# Tuning an antibody against a bacterial virulence protein

The target is a bacterial virulence protein, or possibly one domain of it. The site spans two helical stretches and the strands and loops beside them, mixing charged side chains, hydrophobic patches and exposed backbone.

Target sequence: MIKSIDHIVLTAQNIEQTITFYCDVLEMQLETFAPPDGSPARQALKFGNQKINLHDAKAPYVPHAKNPTSGAIDICFLSDLSIQEWIKRFGSHNIPIENGPVQKTGATGPLMSIYVRDPDGSLIEISNQI

The binder is an antibody Fv, the variable domains of a heavy chain (HC) and a light chain (LC).

Starting sequences: VH: QVQLQESGPGLVKPSETLSLTCTVSGFSVSNYQWHWVRQAPGKGLEWLGVIDAFRDTNYNTPFTSRLTISVDTSKNQFSLKLSSVTAADTAVYYCARLNGLNGEHWGQGTLVTVSS VL: EIVLTQSPDFQSVTPKEKVTITCRASQSVGSKLHWYQQKPDQSPKLLIKHATLLASGIPSRFSGSGSGTDFTLTINSLEAEDAATYYCQQRNYDFSTFGQGTKLEIK

Backbone model:
Amino acid sequence: MIKSIDHIVLTAQNIEQTITFYCDVLEMQLETFAPPDGSPARQALKFGNQKINLHDAKAPYVPHAKNPTSGAIDICFLSDLSIQEWIKRFGSHNIPIENGPVQKTGATGPLMSIYVRDPDGSLIEISNQI
Amino acid sequence: QVQLQESGPGLVKPSETLSLTCTVSGFSVSNYQWHWVRQAPGKGLEWLGVIDAFRDTNYNTPFTSRLTISVDTSKNQFSLKLSSVTAADTAVYYCARLNGLNGEHWGQGTLVTVSS
Amino acid sequence: EIVLTQSPDFQSVTPKEKVTITCRASQSVGSKLHWYQQKPDQSPKLLIKHATLLASGIPSRFSGSGSGTDFTLTINSLEAEDAATYYCQQRNYDFSTFGQGTKLEIK
């Protein structure tokens, strides 16, 4: 039986800039894995019990999505920090709020959400359960 | 192109207030977080505190009763005041922007000596 | 409070040698550990972000590893210009601390 999403892949135009957004702004953890066969190190963004594997748009690892395109993710993250605190954090990084606060329907109940763009224009929703 | 420059008196008497200003060029002080860090002669770096874009502050625990960080938007500056200084507050003081998408920026540092 | 303890405090090194500096956190900081180089009378310079990410413009002889509480900065072939004091730093969204520093000198 399918239980949950273990990870997804994000294709980034600039790996360093993407890491800065997700790790410095969203406070995710960077994981670096050096394959034993000497191939280039791989990077992932860890949060909770899940991760996002990073592919460089210039050289995606094989296998990859049919269209490994930067800016193509639309994703919602749940957070224990208040939406008011997130608004402050995005302001302190000069990141505009594109939409919200607004109530949305989540997988397990209603959410209060705000929306921002990552460096490649992927749509990022940050939500509190209500 | 972002530049930070500390300014203020180089000598402060014990029990008085140390006051420093960081002038920001290339960016508005009203955005980002702004930090103060100091380094006593021959010693390591010590983080003092931060002020965010909404004027909220957080201070390193030993300084919570003596430290004030504030912003002056009209001059594009942020400032540090440390009250009731002793010789132990003699240090080079740095202002910095540490966690920007455009990289890190530090001032050149200014020495403040606490002496009678 | 998170205390960072570096080892060694001081090391005299020969050019071309491999140098390893460690940083131990009193509690887990995940990957949020950064490394700085400071030369006399200069501001600190960021070398490595998030334990392993080499900052722009930093020579590839520098590398970082570790997660949680135990972190390592490595200089694979020391150059004379690498004589400096090195600091680890942890920071989260509202607080930061530095290690006490490790001074490297050239023999």

All structures and binding outcomes here are computed, not measured. Numbering is sequential along each chain, and residues without an HC or LC label belong to the target. Each design is compared with its parent, the best design so far.

## LC A55V

Here LC A55V raises predicted binding and is carried forward. The alanine, in CDR-L2, has no stable contact, whereas valine grazes E16 and neighboring LC S56 gains a backbone hydrogen bond to that glutamate. The larger side chain may help position the loop.

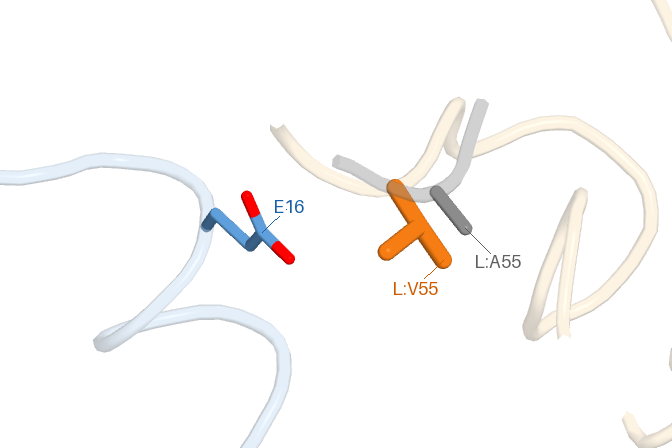
LC A55V beside E16, with the old side chain gray, the new one orange and the target blue. Only one of the repeated predictions is pictured each time, with dashes for its possible hydrogen bonds; the text counts only contacts that most of the models share.

## HC G100P and LC T52V

The HC G100P, LC T52V variant is predicted to perform worse than the parent. Proline in CDR-H3 adds packing against T20, D24 and H93, but valine in CDR-L2 gives up threonine's hydrogen bond to T32. Backbone bonds from HC N31 to N94 and LC Y93 to E27 also vanish, perhaps because rigid proline disturbs the fit.

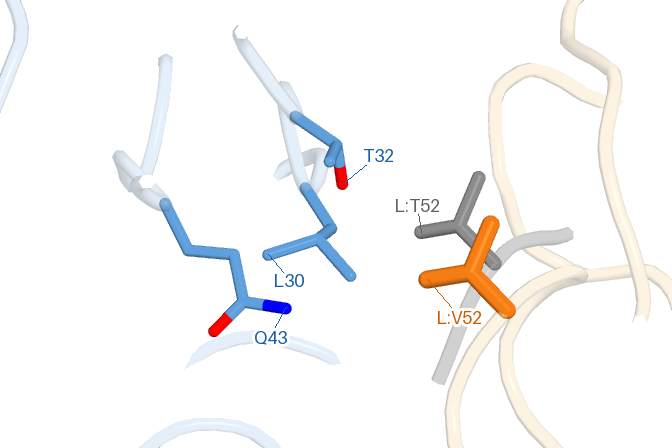
LC T52V with L30, T32 and Q43.

## LC K32Y

The LC K32Y variant is a weaker predicted binder than the parent. In CDR-L1, tyrosine keeps lysine's hydrogen bonds to the C23 and M28 backbone and adds one to the E27 backbone. However, LC Y93 loses its bond to E27, and LC K49 switches its salt bridge from E16 to D24. This acidic neighborhood may prefer a slender, positive side chain.

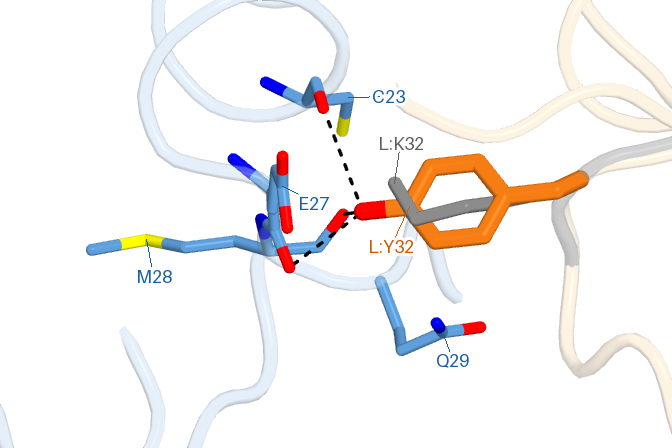
LC K32Y with C23, E27, M28 and Q29.

## HC Q33G and LC S31R

Introduce HC Q33G and LC S31R, and predicted binding declines sharply. In the parent, the CDR-H1 glutamine pairs backbones with S92, and the CDR-L1 serine hydrogen-bonds to Q29 and L30. The variant cannot be placed reliably, so any explanation is tentative: glycine may loosen its loop, or arginine may be too large.

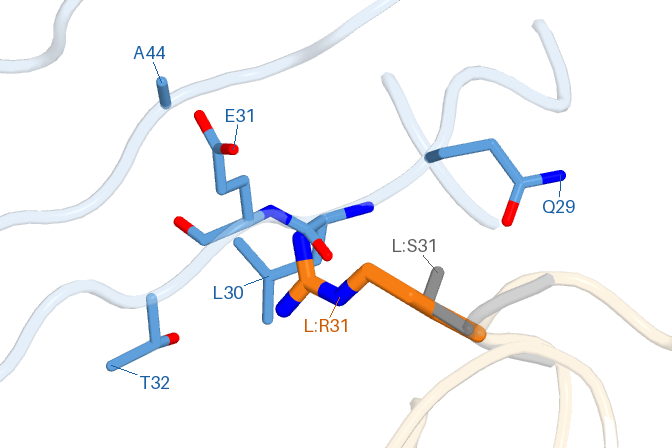
LC S31R laid onto the parent's pose, near Q29, L30 and T32.

## HC L101I and LC T52Y

HC L101I with LC T52Y produces looser modelled binding. Isoleucine in CDR-H3 still rests on T20 and F21, but trades I95 for V25 and loses leucine's backbone bond to Q17. Tyrosine lies against T32 and A41 without threonine's hydrogen bond. Either substitution could be responsible.

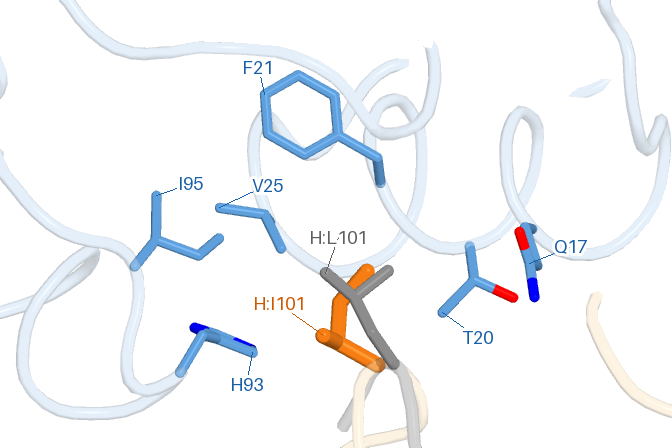
HC L101I with Q17, T20, F21, V25 and I95.

## HC A53V and HC N99G

Together, HC A53V and HC N99G raise predicted binding, and both join the parent. Valine in CDR-H2 extends alanine's contact with S92 to K88 and G91. In CDR-H3, glycine replaces an asparagine that only brushes H93. HC G100 gains a backbone bond to D24, and HC L101 leaves I95 for Q17 and P119, suggesting that glycine lets the loop settle differently.

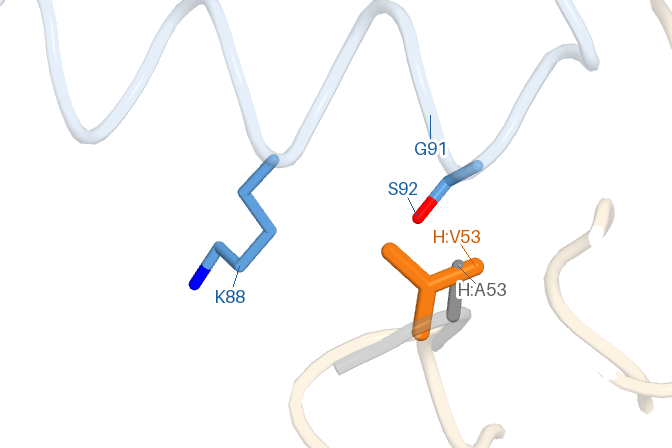
HC A53V with K88, G91 and S92.

## HC F54L and LC Y93F

The HC F54L, LC Y93F variant is predicted to perform on par with the parent, which stays. Leucine in CDR-H2 leans on K88 as phenylalanine does. In CDR-L3, removing tyrosine's hydroxyl costs a hydrogen bond to S92, but the ring still meets R89 and S92, so the hydroxyl looks dispensable.

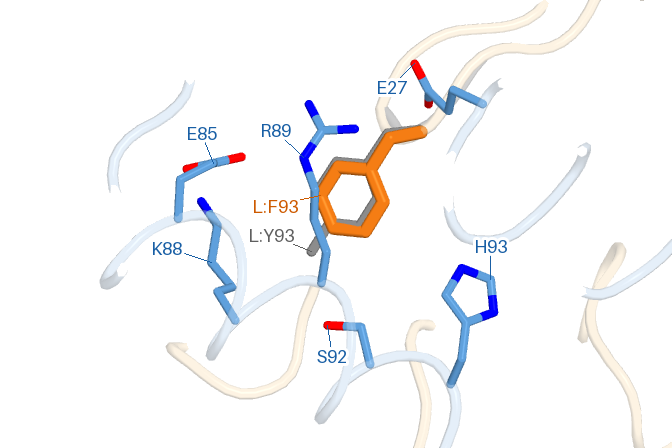
LC Y93F with E27, K88, R89 and S92.

## HC Q33Y

Set against the parent, the HC Q33Y variant is a far weaker predicted binder. Tyrosine still touches S92, but the backbone pairing is gone, as is that between HC N31 and N94. The bulky ring probably pushes CDR-H1 out of alignment, so even a backbone bond can depend on the side chain.

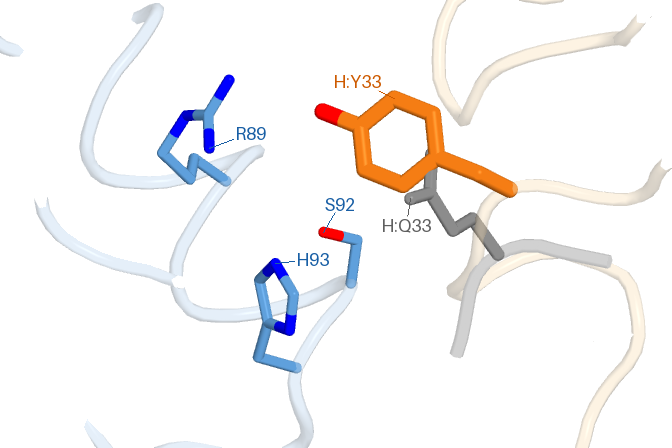
HC Q33Y with R89, S92 and H93.

## HC N31K and LC T52V

Introduce HC N31K and LC T52V, and predicted binding hardly shifts, so neither is kept. Lysine in CDR-H1 loses asparagine's side-chain bond to N94 but preserves the backbone pairing. Valine again gives up the T32 bond. Its tolerance here points toward HC G100P as the problem in their earlier pairing.

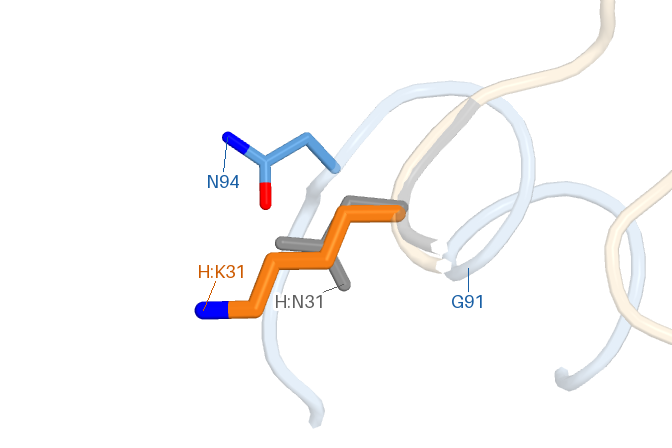
HC N31K with G91 and N94.

## LC T52R and LC L53V

LC T52R with LC L53V produces much looser computed binding. Arginine loses T32 and finds no lasting partner, while valine only skims E16 and T20, where leucine sits firmly on E16 and I19. The whole pose shifts, suggesting that CDR-L2 helps orient the antibody.

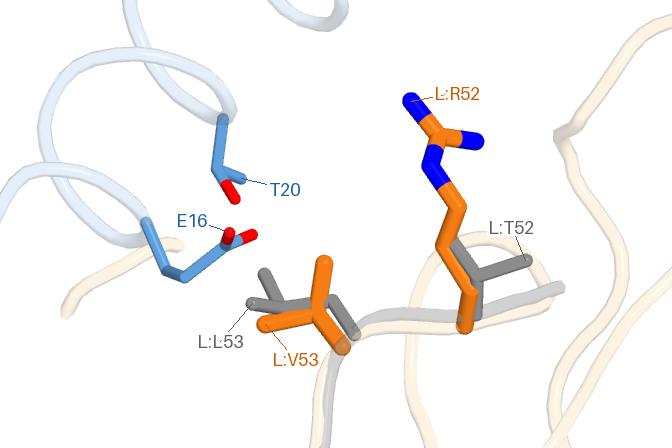
LC T52R and LC L53V with E16 and T20, the parent laid onto the new pose.

## HC N31H and HC Y32S

Here HC N31H and HC Y32S keep predicted binding steady, leaving the parent unchanged. Both positions lose their hydrogen bonds to N94, and serine lacks tyrosine's packing on H93 and N94. New contacts may compensate: HC F27 reaches N94, and HC N102 bonds to the H93 backbone.

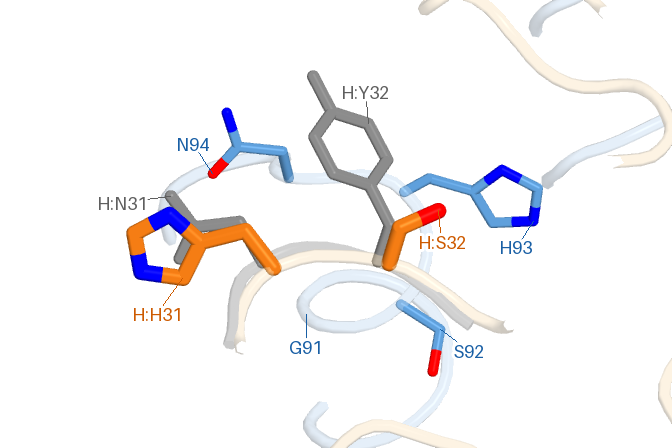
HC N31H and HC Y32S with G91, S92, H93 and N94.

## HC V53A and LC Y93F

The HC V53A, LC Y93F variant is modelled as roughly matching the parent and is not kept. Alanine retains the backbone bond to S92 but gives up K88 and G91, while phenylalanine preserves tyrosine's packing. Undoing the valine costs little, which suggests that HC N99G drives the earlier joint gain.

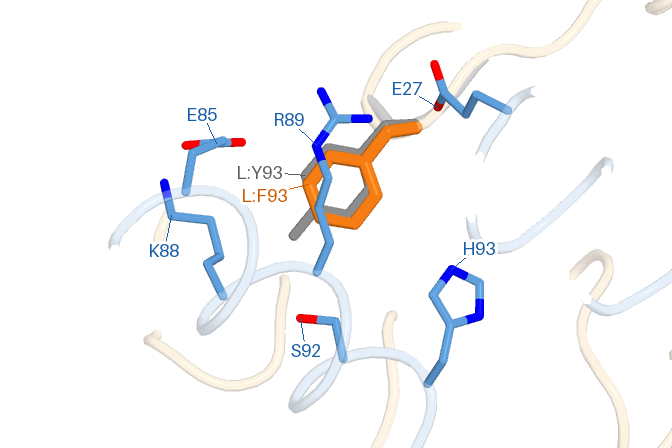
LC Y93F with E27, K88, R89 and S92.

## HC Y32N and HC F54Q

The HC Y32N, HC F54Q variant is predicted to be an equivalent binder, so the parent stands. Asparagine exchanges tyrosine's hold on H93 and N94 for glancing contact with G91 and S92, and glutamine takes over phenylalanine's packing on K88. Neither ring appears essential.

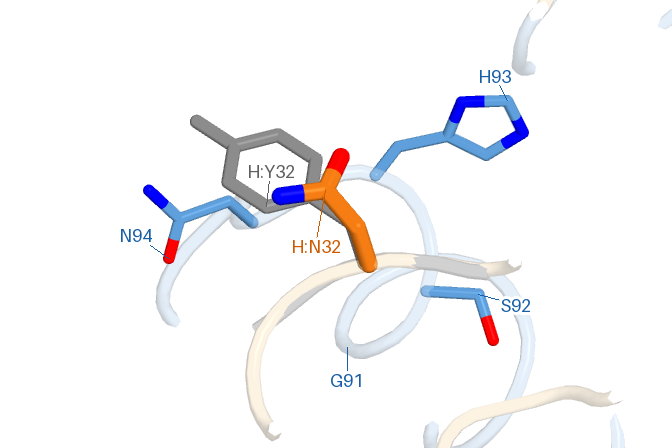
HC Y32N with G91, S92, H93 and N94.

## HC V53N and LC K49N

Introduce HC V53N and LC K49N, and you get a steep decline in predicted binding. HC N53 bonds to the K88 backbone, but it and HC Q33 lose their backbone bonds to S92. In the framework, LC N49 lacks lysine's salt bridge to E16 and hydrogen bond to T20. Both helices are affected, and the two effects cannot be separated.

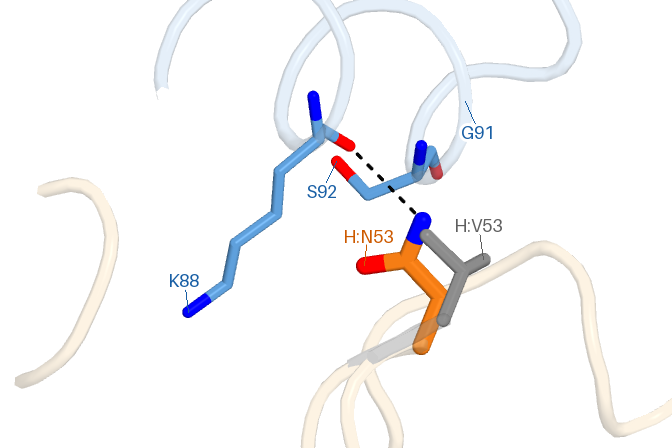
HC V53N with K88, G91 and S92.

## LC Y93F and LC D94Y

LC Y93F with LC D94Y produces tighter predicted binding, and both are kept. Phenylalanine retains tyrosine's packing and backbone bond to E27. Next to it in CDR-L3, an aspartate with no stable contact becomes a tyrosine that lies against E85 and R89 and hydrogen-bonds to both. Since the other designs with LC Y93F are neutral, LC D94Y is the likelier source of the gain.

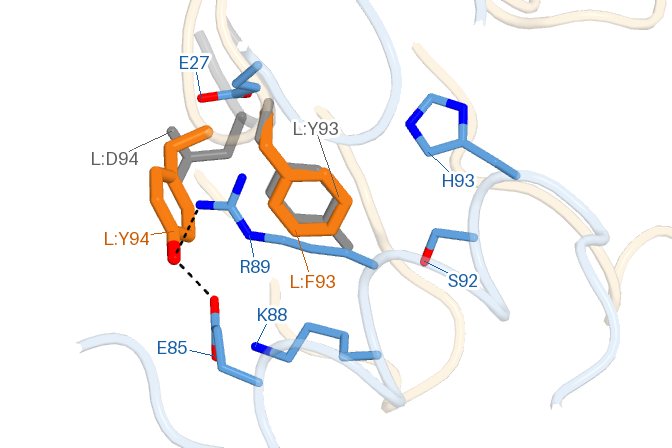
LC Y93F and LC D94Y with E27, E85, R89 and S92.

## The assembled design

The best design overall combines HC A53V and HC N99G with LC A55V, LC Y93F and LC D94Y. It is predicted to bind far better than the start, with a confidently modelled interface.

Final sequences: VH: QVQLQESGPGLVKPSETLSLTCTVSGFSVSNYQWHWVRQAPGKGLEWLGVIDVFRDTNYNTPFTSRLTISVDTSKNQFSLKLSSVTAADTAVYYCARLGGLNGEHWGQGTLVTVSS VL: EIVLTQSPDFQSVTPKEKVTITCRASQSVGSKLHWYQQKPDQSPKLLIKHATLLVSGIPSRFSGSGSGTDFTLTINSLEAEDAATYYCQQRNFYFSTFGQGTKLEIK

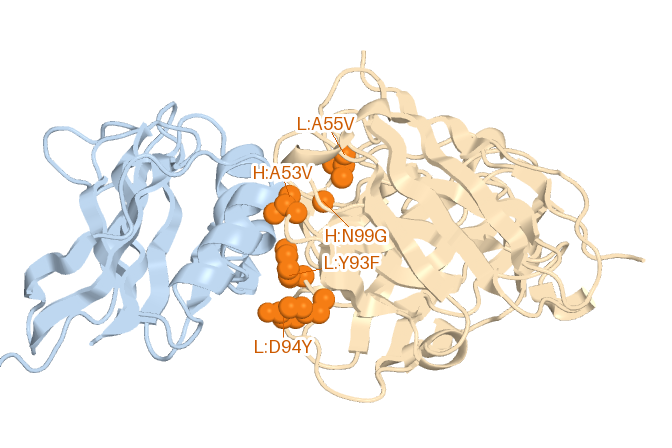
The final complex, with the target pale blue, the binder pale orange and side chains that differ from the start as orange spheres.

## What this target wants from a binder

Around S92, the predictions favor backbone hydrogen bonds, with glutamine at HC 33 and a small hydrophobic residue at HC 53. Nearby, HC D52 and HC D56 pair with K88, and aromatic rings at LC 93 and LC 94 cover R89 and its neighbors.

Along the other helix, they favor glycines at HC 99 and HC 100, leucine at HC 101 against T20 and F21, and leucine at LC 53 and valine at LC 55 near E16. Lysines at LC 49 and LC 32 suit the acidic surroundings of E16 and E27, while LC H50 bonds to D24 and the small, polar LC S31 to Q29.

HC 31, HC 32 and HC 54 appear tolerant. The predictions disfavor tyrosine at LC 32 and especially at HC 33. Paired substitutions also caution, less certainly, against proline at HC 100, bulky residues at LC 31 or LC 52, and asparagine at HC 53 or LC 49.